# Fitting a minibinder to ribosomal protein uL10

Our target is large ribosomal subunit protein uL10 from Alkaliphilus metalliredigens: MSKVIEMKEKVVAEITEKFEKSIAAVVVDYRGLKVEEVTELRAKFREAGVEYKVYKNTMMRRAARNAGMEEMVADLVGPNAVAFSYEDPVAPARILNDFAKNHKALELKVGFVEGSFYDEEKLKELASVPSREVLIAKLLSSFNAPMANFACLIKAIADKKTEQEA

Our starting design is a helical minibinder of 89 residues: MSFEEIRQRMKKIVLKVAREGRISPEDYRRLQELFEALKKVVKELEKELKEMKENGEDPELVFMQKQLVEWAQNIHFHLIFFLYGFRDQ

Computed backbone of the complex, before any changes:
Amino acid sequence: MSKVIEMKEKVVAEITEKFEKSIAAVVVDYRGLKVEEVTELRAKFREAGVEYKVYKNTMMRRAARNAGMEEMVADLVGPNAVAFSYEDPVAPARILNDFAKNHKALELKVGFVEGSFYDEEKLKELASVPSREVLIAKLLSSFNAPMANFACLIKAIADKKTEQEA
Amino acid sequence: MSFEEIRQRMKKIVLKVAREGRISPEDYRRLQELFEALKKVVKELEKELKEMKENGEDPELVFMQKQLVEWAQNIHFHLIFFLYGFRDQ
């Protein structure tokens, strides 16, 4: 009884550490992959330095909460594996997305990349890094404020905080 | 370093890259430093937003803070792609 609890706590701690140390962690549904396909996928991950692990969902959900990754918890149902990358933020999503093109059973679900939650759509976008010209254009566009300008937004926040009578 | 200062410095570098078609190793390093600074600012803005919601602060202030957080997050998202795409320069 206490030995079983200690083993589970050890596994939760292990997963938590991996979530905290990784630069990217991507959750995937691997149902229907054959042994040969799993072996091939693991080889691609090994070549890229990405760690691929299967854990029980109850332990993964606990670890995700411990690591401040609550947004993933709802998707940790059914058979899941996690691809952890410690150096390359794009490799897990790229490898999985490319592999999924020829292995329809593989399904990307959610992830955390550079401390931010990525849904399936964002992971697919990350996996398909565009041309350098497009990267420049998108980044420059992102500097534009969602409001009239940045100074107005900052000033409005400051004015509201110092003024009690809105 | 403020969010606005980070944004302006990044914009200056990226406009130079747009004109020249490449990024110098020095400018790439500067952009990596700004990226790390931006990550810290995003976390600070997110923490402030969470606290404002928990404290029941003025809904208009919460909305404005959320807009700032989303703006910073969007820049961060696109900067990941940019740094990856230009890593070998």

The site combines a hydrophobic stretch of the target, from Leu135 to Phe150, with charged neighbors such as Glu114, Glu125 and Lys138. The binder lays its third helix across it, flanked by the other two. Every structure and outcome here is computed, and nothing has been measured. Each round makes substitutions in the binder, starting from the best design so far, the current lead.

## The flanks and the Leu139 contact

We begin with p.Lys39Asp/p.Leu68Arg. Lys39 forms a salt bridge with target Glu114, and Leu68 rests on target Phe150 and Ile154. The variant is predicted to perform on par with the starting design, which stays the lead. Asp39 only grazes Glu114 and Arg68 finds no stable partner, so the original contacts appear dispensable.

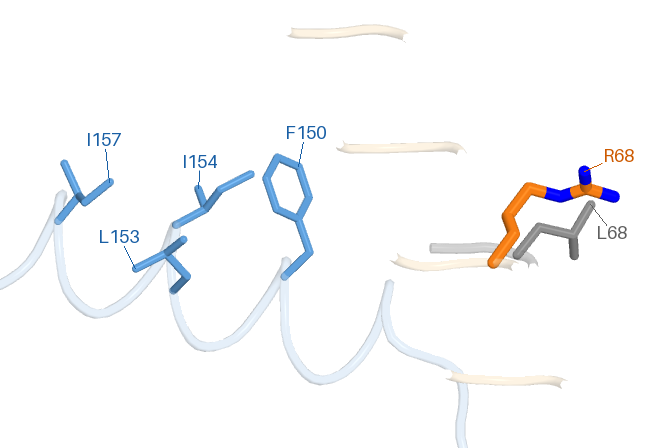
The p.Leu68Arg substitution by target Phe150, Ile154 and Ile157, with the old side chain gray, the new one orange and target residues blue. Only one of the repeated predictions is pictured each time, with dashes for its possible hydrogen bonds; only those that persist from model to model count as bonds in the text.

Next, p.Leu15Val/p.Leu79Ile changes leucines that touch target Leu140 and Leu139, respectively. Predicted affinity holds steady, and the lead stands. Val15 hardly reaches Leu140, while Ile79 still meets Leu139, plausibly because it is as large and as nonpolar as leucine.

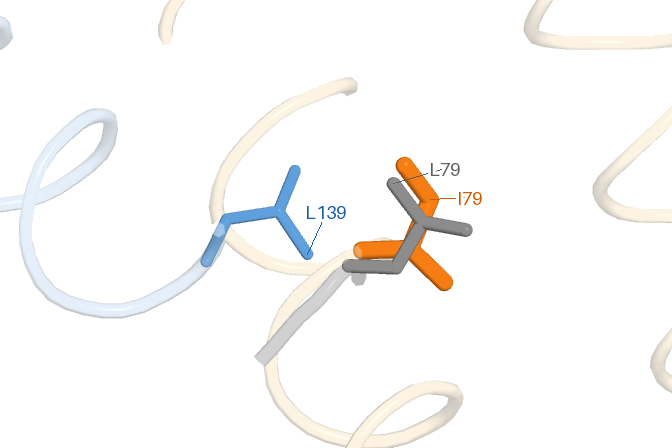
The p.Leu79Ile substitution beside target Leu139.

Now take p.Glu60Leu/p.Leu79Tyr. Glu60 has no regular partner on the target, and Leu79 sits against target Leu139. This form is predicted to grip far less tightly, so we discard it. No reliable bound arrangement emerges. Tyrosine may be too bulky at 79, although Leu60 could also be responsible.

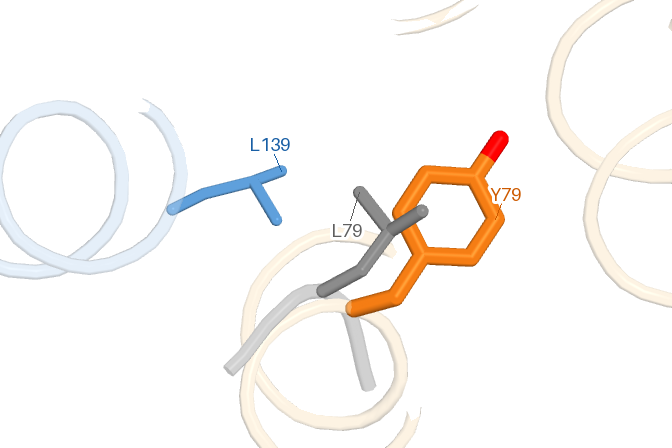
The p.Leu79Tyr substitution beside target Leu139.

## Around Glu125 and Phe143

In p.Glu48Val/p.Phe81Tyr, we replace Glu48, which pairs with target Lys161, and Phe81, which lies on target Glu125, Leu126 and Leu135. The pair seems to leave predicted affinity intact, and the lead is unchanged. Val48 loses the salt bridge, while Tyr81 keeps the packing and hydrogen-bonds to the backbone of Glu125 and Leu126. These effects may cancel, or both may be small.

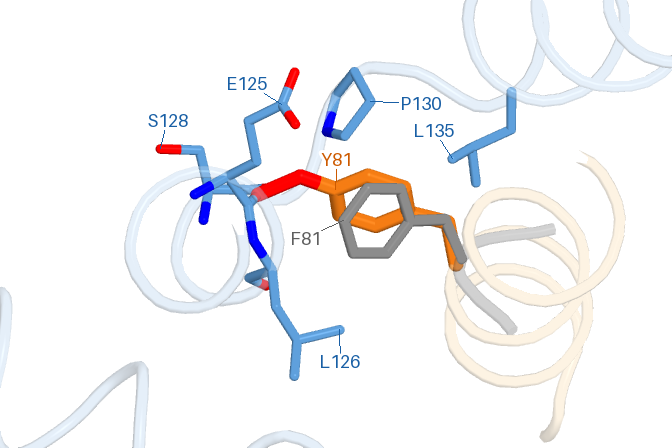
The p.Phe81Tyr substitution among target Glu125, Leu126 and Leu135.

Then comes p.Met10Tyr/p.Ile75Tyr. Both original residues touch target Phe143, and Ile75 also meets target Ser142. The variant is predicted to perform worse than the current lead and is dropped. Its placement on the target is uncertain; perhaps the space around Phe143 cannot take the added rings.

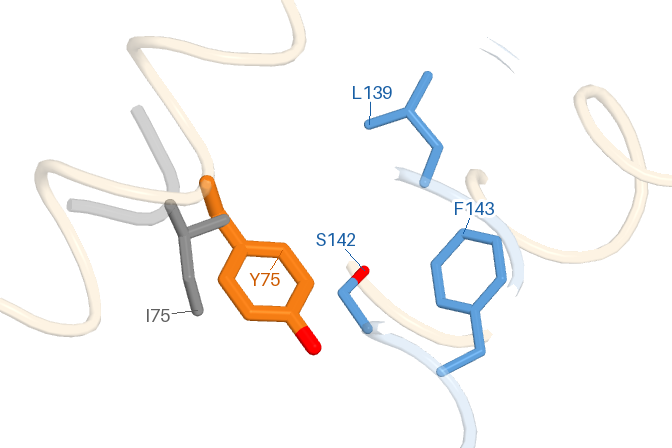
The p.Ile75Tyr substitution near target Leu139, Ser142 and Phe143.

With p.His78Arg/p.Ile80Val, we alter His78, which lies against target Lys138, Leu139 and Ser142, and Ile80, which touches target Glu114. Predicted affinity improves, and this becomes the current lead. Arg78 keeps those neighbors and reaches target Glu125 to form a salt bridge, while Val80 stays on Glu114. The bridge may outweigh repulsion from Lys138, though we cannot separate the two substitutions.

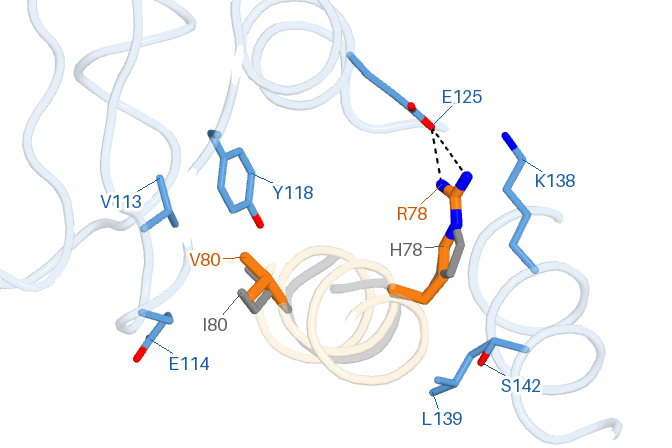
The p.His78Arg/p.Ile80Val substitutions with target Glu114, Glu125, Lys138, Leu139 and Ser142.

## Along the third helix and its neighbors

Consider p.Phe35His/p.Tyr84Ile. Phe35 touches target Glu114; Tyr84 covers target Pro89, Val90 and Val129 and hydrogen-bonds to target Arg94. This form is predicted to grip less tightly and is set aside. His35 still meets Glu114, but Ile84 retains only Pro89 and Val90. Those lost contacts might be costly in this particular setting.

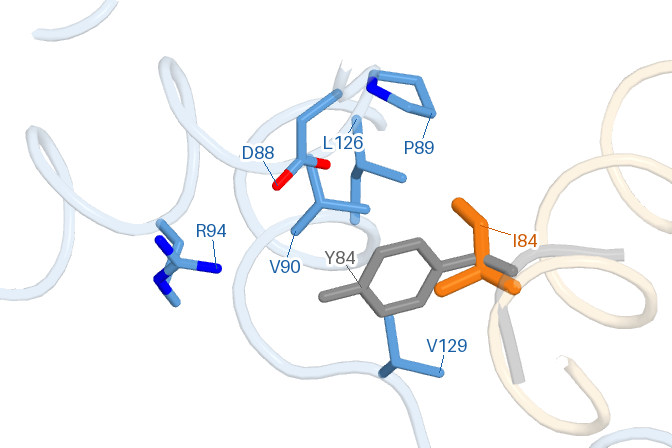
The p.Tyr84Ile substitution near target Pro89, Val90, Arg94 and Val129.

Our next round, p.Arg78Met/p.Leu79Phe, replaces the arginine bridging to target Glu125 and the leucine on target Leu139. It seems to diminish predicted affinity sharply, so we keep the lead. Both new residues touch Leu139, but Met78 loses the bridge and target Ser142. The missing charge, crowding by Phe79, or both could explain the drop.

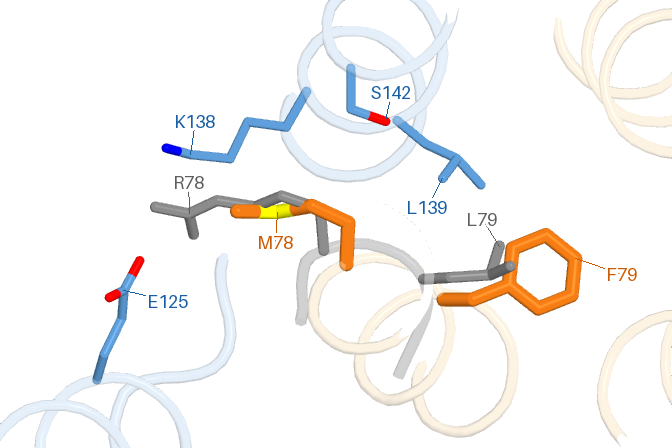
The p.Arg78Met/p.Leu79Phe substitutions with target Glu125, Lys138, Leu139 and Ser142.

Toward the binder's ends we have p.Arg7Ile/p.Gln89Met. Arg7 leans on target Phe143 and hydrogen-bonds to its backbone, while Gln89 touches target Arg132. The variant is predicted to match the current lead, which we retain. Both replacements keep their packing partners, suggesting that the lost hydrogen bond matters little.

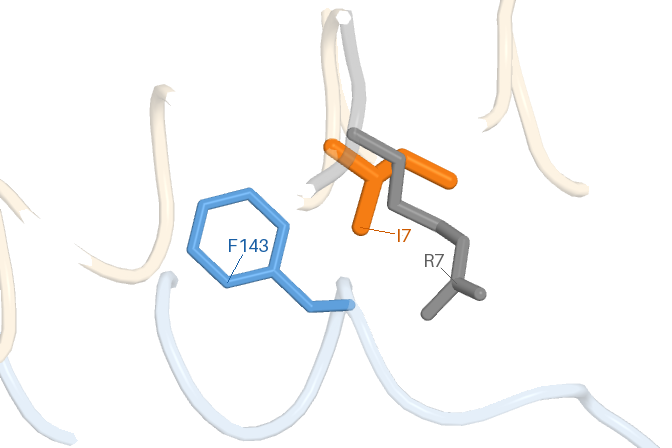
The p.Arg7Ile substitution beside target Phe143.

Now p.Val14Phe/p.Trp71Thr. Val14 contacts target Leu139, Leu140 and Phe143. Trp71 spreads over target Phe143 through Pro146 and Phe150, and hydrogen-bonds to the backbone of target Ser142 and Asn144. Predicted affinity declines steeply, and the pair is dropped. Phe14 keeps the same neighbors, but Thr71 reaches only Pro146. Losing the broad indole ring is the likeliest cause, though bulk at 14 may contribute.

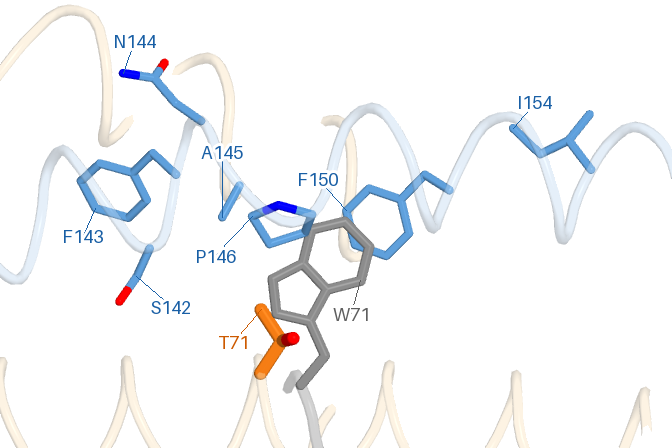
The p.Trp71Thr substitution facing target Ser142 through Pro146 and Phe150.

In p.Lys11Val/p.Phe86Trp, the outgoing Lys11 touches target Phe143, and Phe86 touches target Arg132 and Ile136. This form is predicted to hold on less tightly, so the lead stays. Both packing patterns survive, and Trp86 adds a backbone hydrogen bond to Arg132. Binder residues 81, 82 and 84 lose some packing while other contacts appear, leaving no clear explanation.

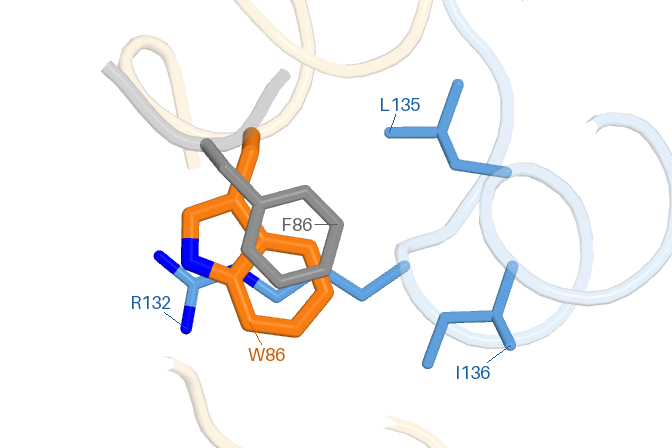
The p.Phe86Trp substitution near target Arg132, Leu135 and Ile136.

We turn to p.Ile75Gly/p.Arg78Glu. Ile75 sits on target Ser142 and Phe143, and Arg78 pairs with target Glu125. The pair seems to weaken predicted affinity greatly and is discarded. Gly75 makes only glancing contact, and Glu78 keeps its packing without the bridge. Glycine probably leaves a gap and loosens the helix, while glutamate is a poor partner for Glu125.

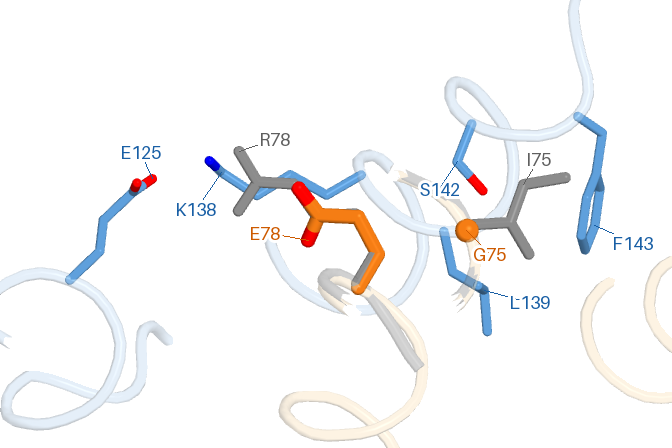
The p.Ile75Gly/p.Arg78Glu substitutions with target Glu125, Lys138, Ser142 and Phe143.

## From Glu114 across to Leu139

Next is p.Phe77Leu/p.Leu79Ile. Phe77 spans target Tyr118, Lys122 and Glu125, and Leu79 meets target Leu139. The variant is predicted to perform worse than the current lead and is not kept. Ile79 preserves its contact, whereas Leu77 reaches only Tyr118. Since Ile79 was tolerated earlier, suspicion falls on the missing ring at 77.

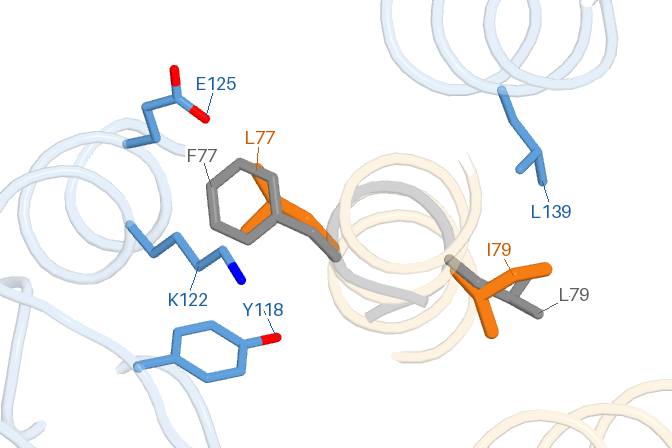
The p.Phe77Leu/p.Leu79Ile substitutions with target Tyr118, Lys122, Glu125 and Leu139.

The round p.Phe35His/p.Leu79Ile revisits the residues on target Glu114 and Leu139, respectively. Predicted affinity improves, and both substitutions join the current lead. Each keeps its partner, so the contacts do not explain the gain. Polar histidine may suit a glutamate neighbor, but His35 also appeared in a variant that fell behind.

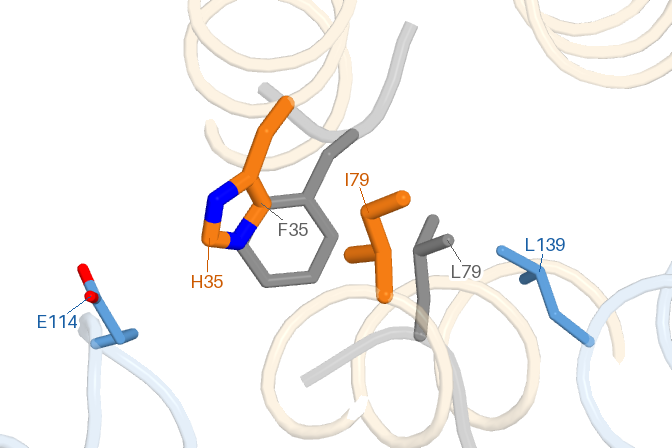
The p.Phe35His/p.Leu79Ile substitutions beside target Glu114 and Leu139.

Now take p.Phe81Leu/p.Tyr84Ile. Phe81 covers target Glu125, Leu126, Val129 and Leu135; Tyr84 touches target Pro89, Val90 and Val129 and hydrogen-bonds to target Arg94. This form is predicted to grip more tightly and takes the lead. Leu81 keeps Glu125 and Leu126, Ile84 keeps Pro89 and Val90, and binder Arg87 gains a salt bridge with target Asp88. Shrinking both side chains may let the helix settle differently. Ile84 accompanied a decline earlier, so its value probably depends on its surroundings.

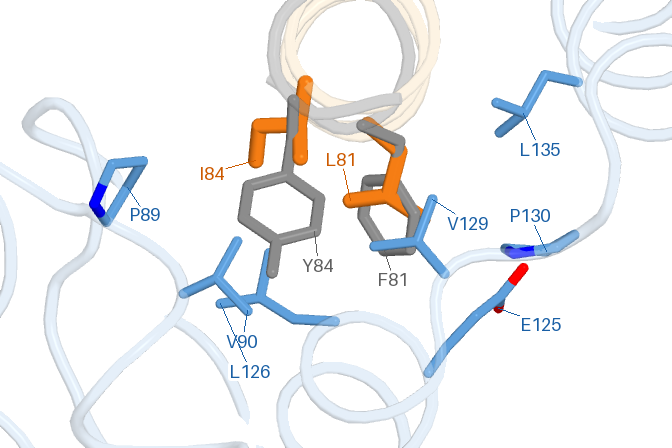
The p.Phe81Leu/p.Tyr84Ile substitutions with target Pro89, Val90, Glu125, Leu126 and Val129.

## The whole interface

The best design carries p.Phe35His/p.His78Arg/p.Leu79Ile/p.Ile80Val/p.Phe81Leu/p.Tyr84Ile. It is predicted to bind far better than the start, with a confidently modelled interface.

Its sequence is: MSFEEIRQRMKKIVLKVAREGRISPEDYRRLQELHEALKKVVKELEKELKEMKENGEDPELVFMQKQLVEWAQNIHFRIVLFLIGFRDQ

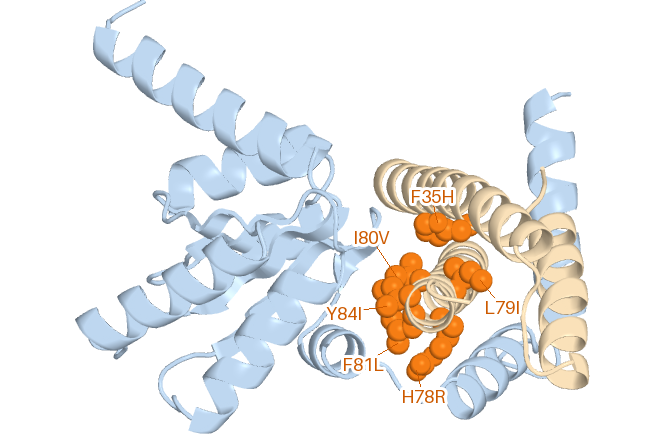
The final complex, with the target pale blue, the binder pale orange and side chains that differ from the start as orange spheres.

So what does this target want? Substitutions came in pairs, so single positions are judged by inference. The predictions favor an interface carried by the binder's third helix: tryptophan at 71 against target Ser142 through Pro146, isoleucine at 75 on target Phe143, an aromatic ring at 77 by target Tyr118, and arginine at 78 reaching target Glu125. They favor a medium aliphatic side chain at 79 on target Leu139 and, together, Leu81 and Ile84. His35 and Val80 accompany gains beside target Glu114, while the salt bridges from binder positions 39 and 48 look optional.

The predictions argue against shrinking binder residues 71 or 77, putting glycine or tyrosine at 75, removing the positive charge at 78, or placing an aromatic ring at 79. Here, how well neighboring side chains fit together appears to matter more than how much surface each one touches.